# Exploring a minibinder's interface with a bacterial adhesin-like protein

The surface covered by this binder is mostly beta strand, with aromatic and aliphatic side chains bordered by polar residues and charged loops. It belongs to a bacterial surface-adhesin protein E-like domain-containing protein. The 76-residue minibinder meets it mainly through its third and fourth helices and the loop between them.

Target sequence: MNKILPFLLISAFGINVATAANLVTMKEGGGQKFQIDKDSIEKKGQYDQVKIVVDYKSNQKTKNPKKGIITYNQMETILVLNCKNNSQSHERFTFYLNGNVEDTLANEKGYNFETDDSGMVEFICSKYI

Starting binder: MEELEKLLKELEKIDPKAAKSIKEIIKNKKNMSKKEVIFELIKNVPFVLPFKFLSDDDSLIDFYNRLLDVLYEVLD

A model of the two together, with the target as the first chain:
């Protein structure tokens, strides 16, 4: 194995937080893999929070108002769960391209909980909470 | 804006609730910072929609990517 630029791009220094976790696949298909970091589950007041990581087969785009278009193939979110009413919010998103942090977008406004109709919150709450 | 309305009509056929949510974000954007709008779009389009409709068919992710491209242009 070469120690050249790919090691620096994988950069254990830049991605240790995102890739060091024990990720378990929740759902996969359509060029995407949704994973949960079981060891990240912790109480957040009356809610629970957990790290969710999504891998994308093809590059995705997000927008930063100052930087412009950001390309990524992995998204990390700190999901905030209300298991009592099956709703969710988010603390932040972190976007990675080949293991490097490209951007982070934090919640600035307080939690805007939205009722989940995807099944994700129900699945996480019943299986891991 | 005209392409966005076309894409939202197509999304409405797939998931009328998601289409409504995106329309509300756009309608309310004048009361939000650009970061807040982008944050709410990310919660819906690249996160919830793909999880809800995950399949082996890549055509849905191509649709979501096109929708996001148009949404990001509207925010400029």
């Amino acid at each position: 194995m070469n120690k050249i630029l790919p090691f620096l791009l994988i950069s254990a220094f830049g991605i240790n937080v995102a890739t060091a976790a024990n990720l378990v696949t929740m759902k996969e298909g359509g060029g995407q893999k949704f994973q949960i970091d079981k060891d990240s589950i912790e109480k957040k007041g009356q809610y629970d929070q957990v790290k969710i990581v999504v891998d994308y087969k093809s590059n995705q785009k997000t927008k930063n108002p100052k930087k412009g278009i950001i390309t990524y193939n992995q998204m990390e979110t700190i999901l905030v769960l209300n298991c009592k009413n099956n709703s969710q919010s988010h603390e932040r998103f972190t976007f990675y391209l080949n293991g490097n942090v490209e951007d982070t977008l934090a919640n600035e406004k307080g939690y805007n909980f939205e009722t989940d109709d995807s099944g994700m919150v129900e699945f996480i709450c019943s299986k891991y909470i | 804006m005209e392409e966005l309305e076309k894409l939202l009509k197509e999304l409405e056929k797939i998931d009328p609730k998601a289409a409504k949510s995106i329309k509300e974000i756009i309608k309310n954007k004048k009361n939000m910072s650009k970061k807040e709008v982008i944050f709410e779009l990310i919660k819906n389009v690249p996160f919830v929609l793909p999880f809800k409709f995950l399949s082996d068919d890549d055509s849905l992710i191509d649709f979501y990517n096109r929708l996001l491209d148009v949404l990001y242009e509207v925010l400029d």

All structures and effects on binding here are computed predictions, with nothing measured in a lab. Each trial makes one substitution in the template, meaning the best design so far.

## K43G

The binder's Lys43, in helix 3, lies against the target's His90 and Phe93, hydrogen-bonds to the Asn112 backbone and forms a salt bridge with Glu114. Does K43G damage binding?

It does; predicted binding suffers. Glycine only grazes the target's rings and makes neither polar link, which probably explains the loss.

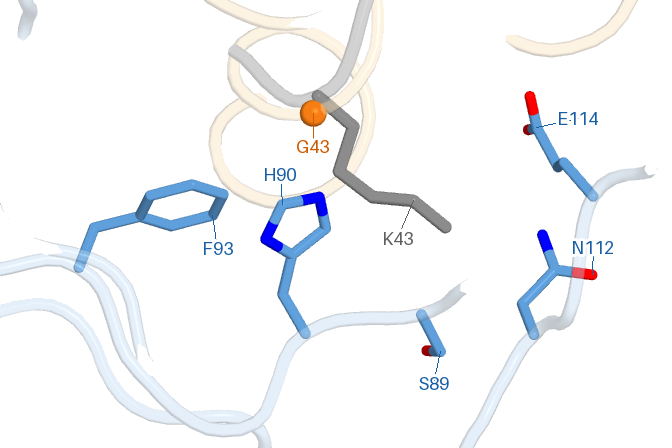
K43G, with the old side chain in gray, the new residue in orange and target residues including His90, Phe93 and Glu114 in blue. Dashes in these pictures mark polar contacts in a single prediction; the description keeps to bonds found in a majority of the models.

## P50N

Further along helix 3, Pro50 rests on the target's Gln32 and Phe34. Suppose P50N were present: would this be a poorer binder?

No, it is predicted to be about as good. Asparagine keeps the same neighbours without adding a hydrogen bond, and the template stays as it is.

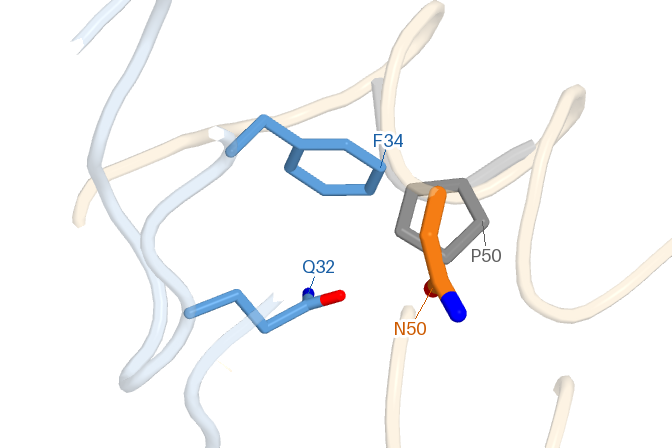
P50N beside the target's Gln32 and Phe34.

## K43M

The binder's Lys43 combines packing against target rings with polar links to Asn112 and Glu114. Does K43M weaken or strengthen the grip?

It weakens the modelled grip. Methionine still reaches the target's His90, Phe93 and Glu114, but forms no salt bridge or hydrogen bond. Together with the glycine result, this suggests that lysine's charged tip matters.

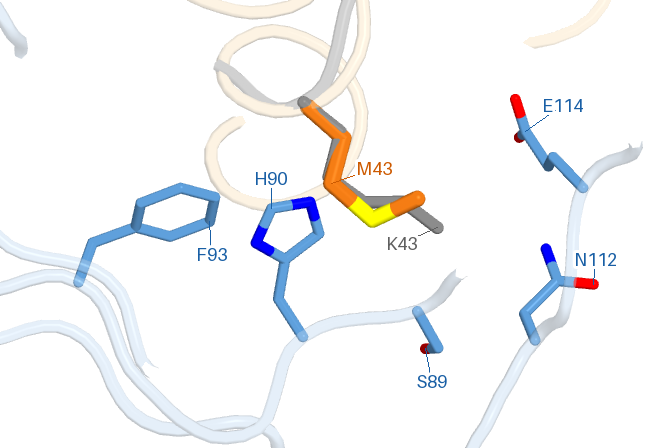
K43M with the target's His90, Phe93, Asn112 and Glu114.

## N65E

In the binder's helix 4, Asn65 just brushes the target's Gln60. Does N65E harm binding?

It doesn't; computed binding is stable. Glutamate only skims the target's Ser58 and Gln60, so the position seems too peripheral for this change to matter. The template keeps asparagine.

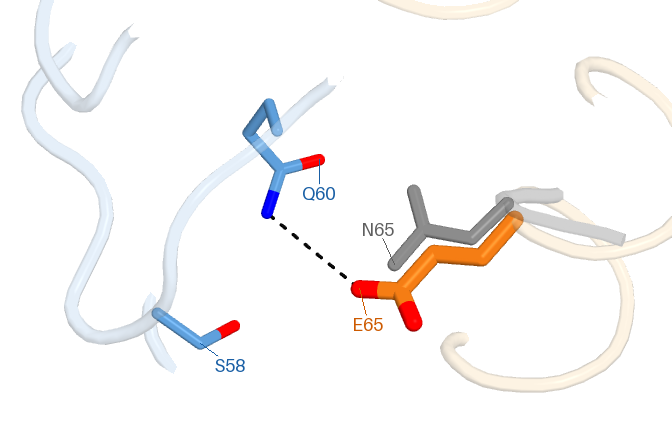
N65E near the target's Ser58 and Gln60.

## F51N

Phe51, in binder helix 3, nestles among the target's Met26, Lys27, Phe34, Ser118 and Met120, and its backbone hydrogen-bonds to Lys27. Would F51N make a poorer binder?

Yes, the prediction is poorer. Asparagine retains only a faint touch on the target's Ser118. The binder settles differently, bringing its Phe53 against the target's Met26, Lys27 and Phe34, but this apparently cannot replace the lost ring.

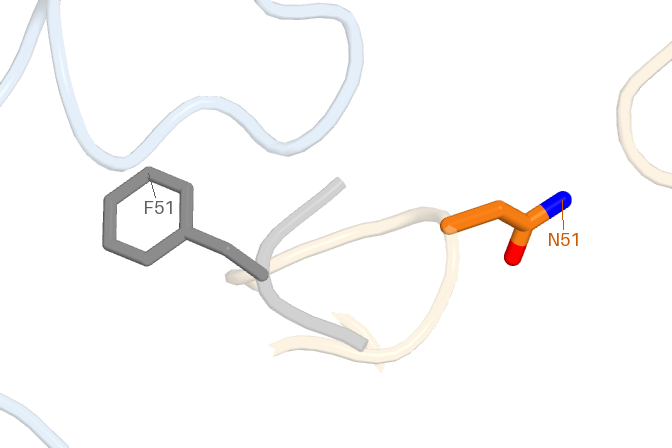
F51N, with the old binder laid onto the new pose.

## F51V

The template's Phe51 spans a largely nonpolar patch that includes the target's Met26, Phe34 and Met120. Does F51V loosen or tighten the hold?

It loosens the predicted hold greatly. Valine hardly reaches the target's Ser118 and misses the rest. Being hydrophobic is evidently not enough here, and both replacements point to a need for phenylalanine's size and shape.

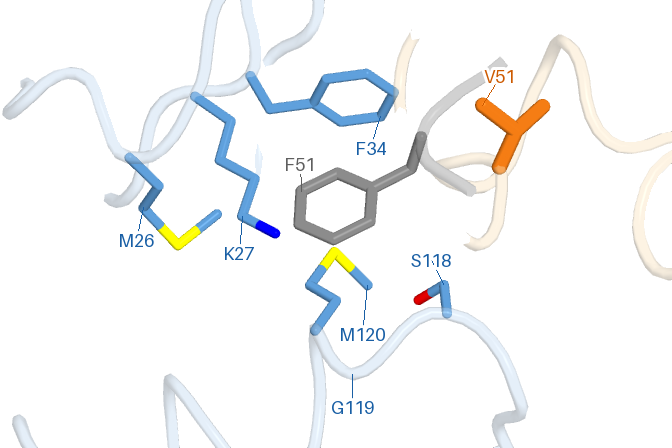
F51V with target residues including Met26, Phe34, Ser118 and Met120.

## P50S

The binder's Pro50 contacts the target's Gln32 and Phe34 with a ring that cannot donate a hydrogen bond. Does P50S damage binding?

It doesn't; predicted binding improves, and this design becomes the template. Serine stays against the target's Phe34 and hydrogen-bonds to Gln32. That bond may help, as may serine's small size, given that the larger asparagine brings no gain.

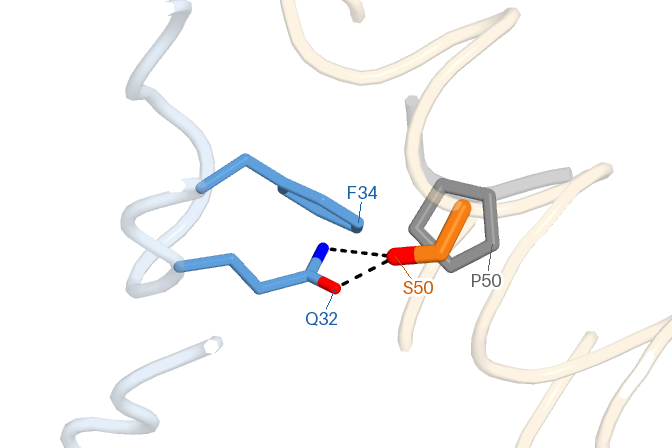
P50S next to the target's Gln32 and Phe34.

## I42A

Ile42, in binder helix 3, presses against the target's Phe93 and Phe95. Suppose it carried I42A: would the design bind less well?

Yes, far less well in the prediction. Alanine reaches the target's Phe93 but not Phe95, probably leaving a hydrophobic hollow underfilled. The binder's Tyr72 also loses its hydrogen bond to the target's Lys61 backbone.

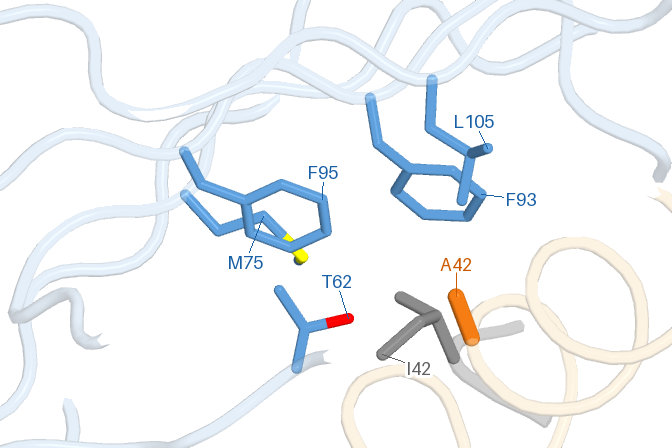
I42A among target residues including Met75, Phe93 and Phe95.

## L54E

In the binder loop after helix 3, Leu54 covers the target's Lys27, Glu28, Gly29, Gln32 and Phe34. Does L54E weaken or strengthen the grip?

It weakens the computed grip. In a shifted pose, glutamate forms a salt bridge with the target's Lys27 but gives up leucine's packing. The charge pair seems a poor trade for that broad coverage.

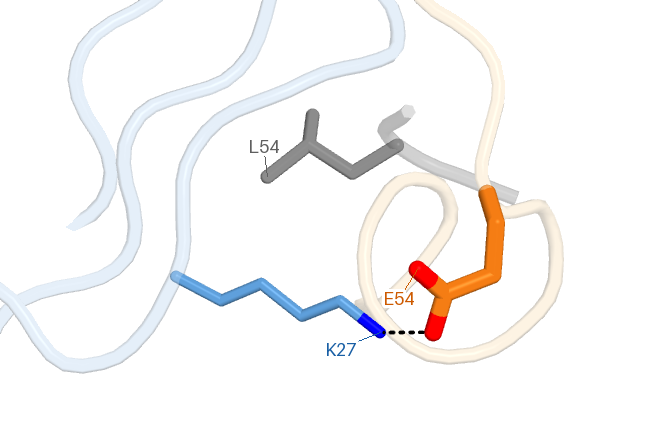
L54E and the target's Lys27, with the old binder laid onto the new pose.

## E36P

Early in binder helix 3, Glu36 forms a salt bridge with the target's Lys109 while sitting near the like-charged Glu108. Does E36P hurt binding?

It doesn't; modelled binding holds steady, and the template is unchanged. Proline still touches the target's Lys109. Losing both an attraction and a repulsion may even out, and helices often tolerate proline near their start.

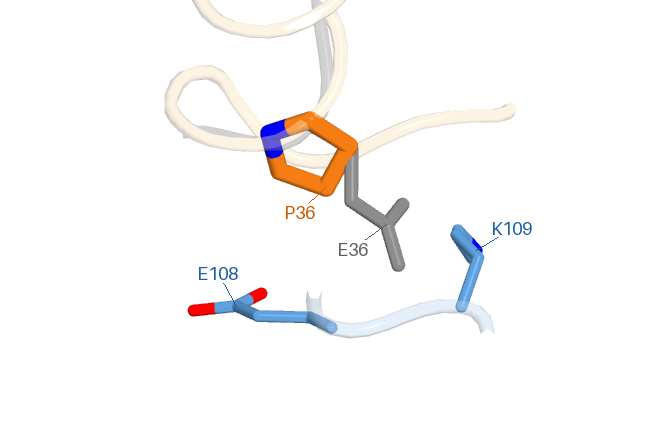
E36P beside the target's Glu108 and Lys109.

## S50G

The template's Ser50 hydrogen-bonds to the target's Gln32 and leans on Phe34. Would S50G leave a poorer binder?

No, a better one is predicted, and it becomes the template. Glycine scarcely meets either residue, but the binder's Tyr64 now hydrogen-bonds to the target's Gln32. Binder residues Phe47 and Ile61 also gain contact with the target's Phe93 and Tyr56, respectively. Serine's own bond is thus dispensable, and a small residue may simply let its neighbours settle better.

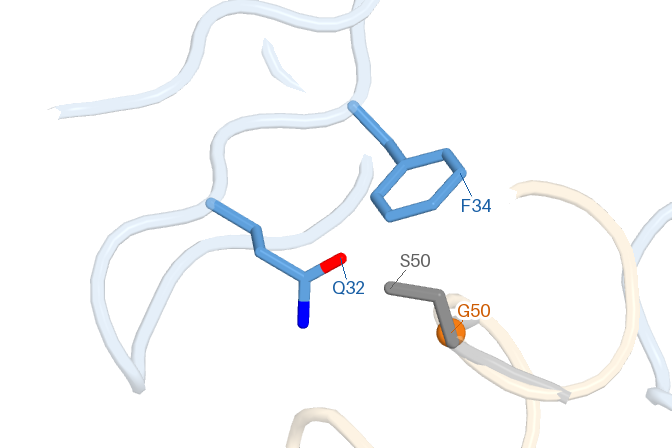
S50G with the target's Gln32 and Phe34.

## F47I

Phe47, in binder helix 3, sits among the target's Phe34, Ile52, Val54, Met75, Thr77, His90, Phe93 and Met120. Does F47I loosen or tighten the hold?

Neither; the predicted hold is essentially unchanged. Isoleucine keeps only the target's Met75, His90 and Phe93, but new packing by the binder's Ile42, Pro46 and Phe51 may compensate. The template retains Phe47, although its many contacts do not make it irreplaceable.

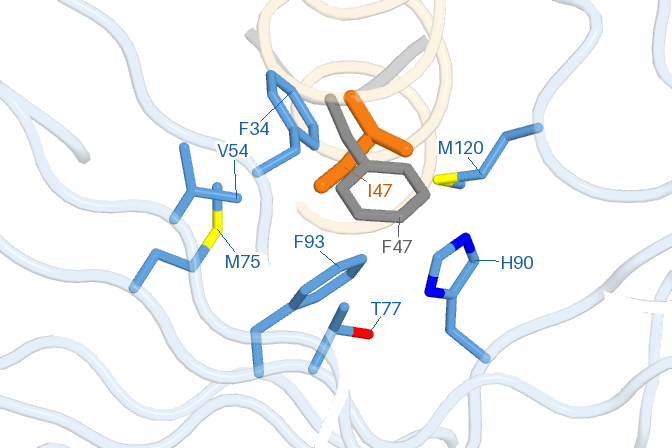
F47I amid target residues including Phe34, Met75, His90 and Phe93.

## K35E

Near the start of binder helix 3, Lys35 lies along the target's Pro65 and Leu105. Does K35E damage binding?

It doesn't; expected binding stays level, and the template keeps lysine. Glutamate still meets the target's Pro65 and sits near the negative Glu108. Water may soften that repulsion at the edge of the interface.

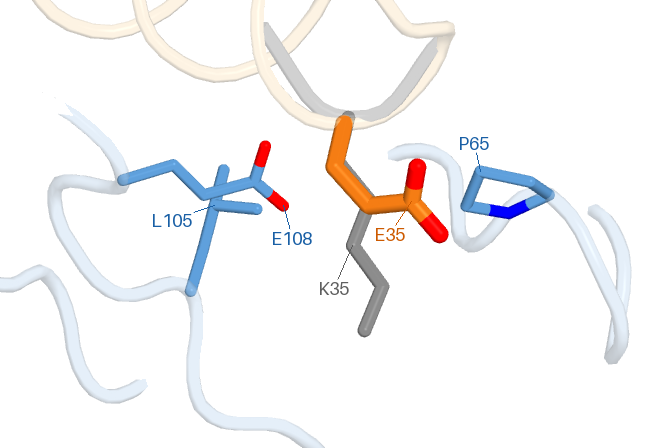
K35E near the target's Pro65, Leu105 and Glu108.

## V48K

Val48, in binder helix 3, makes only glancing contact with the target's Gln88, Asp117 and Ser118. Suppose V48K were present: would binding be poorer?

No, it is predicted to be better, and the substitution joins the template. Lysine forms a salt bridge with the target's Asp117, while the binder's Lys17 loses its own bridge to that residue. The longer side chain probably helps by engaging a surface that valine hardly reaches.

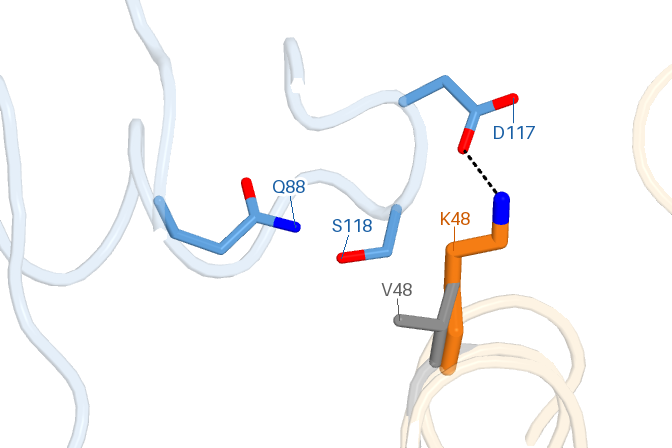
V48K with the target's Gln88, Asp117 and Ser118.

## F39V

Phe39, in binder helix 3, spreads over the target's His90, Phe93, Leu105, Ala106 and Asn107. Does F39V weaken or strengthen the grip?

It weakens the modelled grip sharply. Of those target residues, valine keeps only Leu105. As at binder position 51, a short, branched side chain seems unable to cover the area that a ring does.

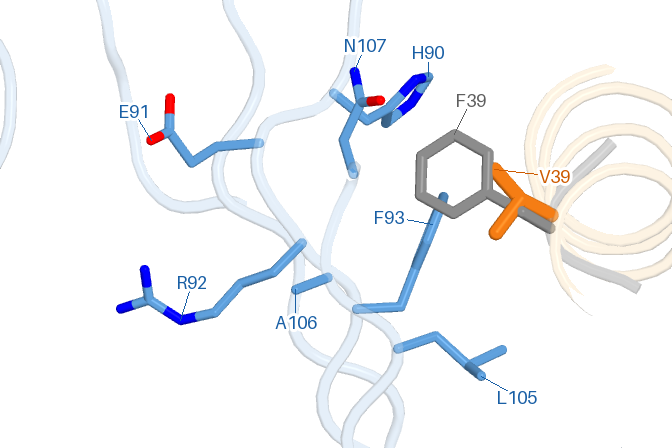
F39V with target residues including His90, Phe93 and Leu105.

## I42Y

The template's Ile42 fits against the target's Phe93 and Phe95. Does I42Y harm binding?

It does; computed binding suffers badly. Tyrosine keeps those partners, adds the target's Met75 and Leu105, and hydrogen-bonds to Thr62, yet the binder's Lys48 loses its salt bridge. The richer local contacts don't explain the drop. Since alanine also fares badly, the site may need a medium-sized side chain.

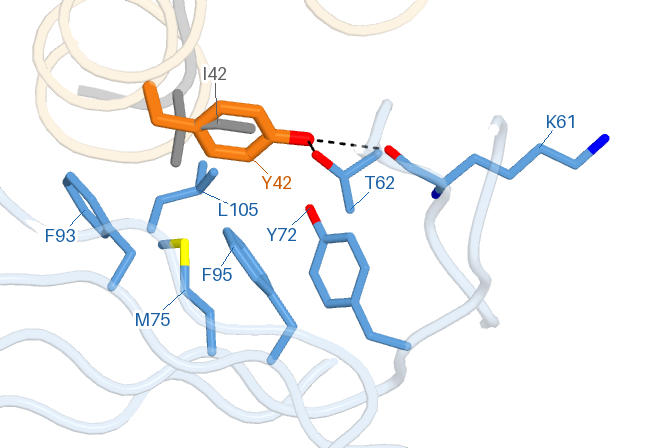
I42Y among target residues including Thr62, Met75, Phe93 and Phe95.

## L54I

The binder's loop residue Leu54 now lies across the target's Lys27, Glu28, Gly29 and Phe34. Would L54I make a poorer binder?

No, it is expected to bind about as well. Unlike glutamate, isoleucine preserves this packing, and it also reaches the target's Gln32. Nonpolar bulk appears to count for more than exact branching. Leucine stays in the template.

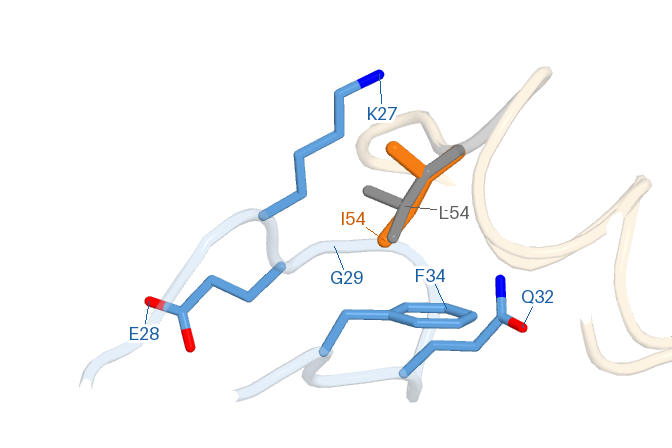
L54I against the target's Lys27, Glu28, Gly29, Gln32 and Phe34.

## K48Y

The template's Lys48 pairs with the target's Asp117. Does K48Y loosen or tighten the hold?

Neither; the predicted hold is much the same, so lysine remains. Tyrosine trades the salt bridge for packing against the target's Gln88, His90 and Met120, plus a hydrogen bond to His90. Reaching the target seems to be what matters here, with or without a charge.

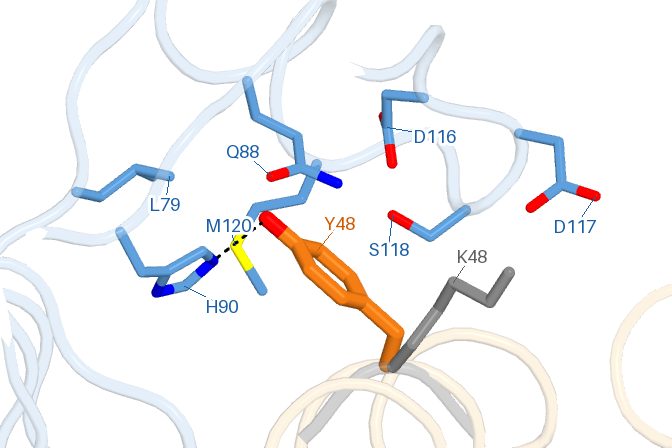
K48Y with target residues including Gln88, His90, Asp117 and Met120.

## P46D

Pro46, in binder helix 3, lightly touches the target's Gln32, Phe34, Tyr56 and Tyr72. Does P46D damage binding?

It does; predicted binding falls steeply. Aspartate hydrogen-bonds to the target's Tyr72, but the binder's Phe47 and Phe51 each lose some packing. Placing a charge in these largely aromatic surroundings probably costs more than the bond repays.

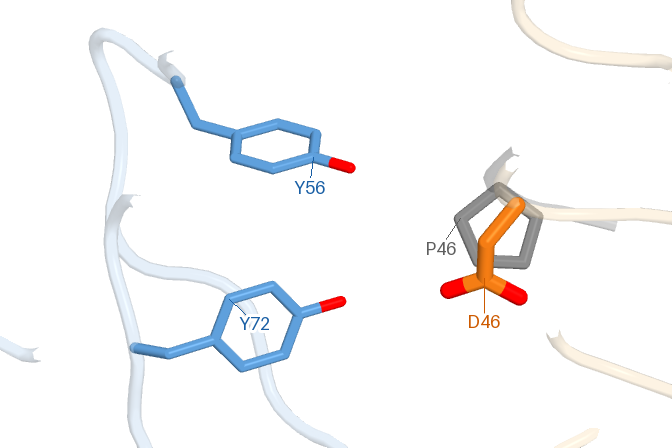
P46D beside the target's Tyr56 and Tyr72.

## The design with V48K and P50G

The best design carries V48K and P50G, the latter reached by way of serine. It is predicted to bind far better than the starting design, and its interface is modelled with confidence.

Final binder: MEELEKLLKELEKIDPKAAKSIKEIIKNKKNMSKKEVIFELIKNVPFKLGFKFLSDDDSLIDFYNRLLDVLYEVLD

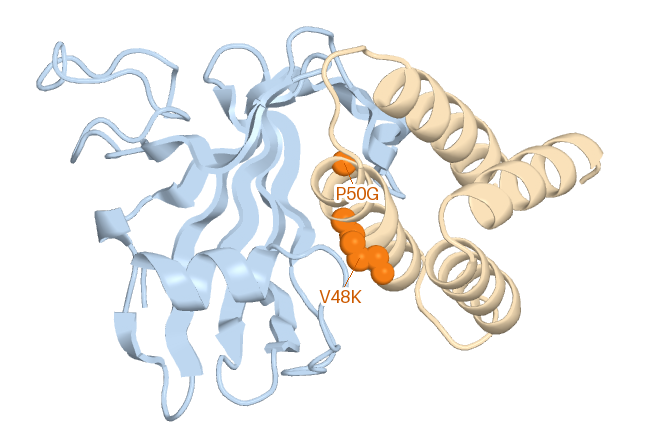
The final complex, with the target in pale blue, the binder in pale orange and the V48K and P50G substitutions as orange spheres.

## What this target wants from a binder

The predictions favor a helix that lays well-fitted hydrophobic side chains across the target's strands. On the binder, that means large rings at Phe39 and Phe51, a medium-sized Ile42, and leucine or isoleucine at loop position 54. Position 47 accepts either phenylalanine or isoleucine.

Around that core, they favor the binder's Lys43 facing the target's Glu114, and a long side chain at binder position 48, either lysine to meet the target's Asp117 or tyrosine to meet its His90. Binder position 50 does best when small, with glycine ahead of serine, while positions 35, 36 and 65 tolerate the substitutions tried.

The changes to avoid, by these predictions, are shrinking the binder's Phe39 or Phe51, making Ile42 much smaller or larger, removing the charge of Lys43, and putting an acidic residue at position 46 or 54. A new hydrogen bond or salt bridge is unlikely to pay off if it spoils the hydrophobic fit.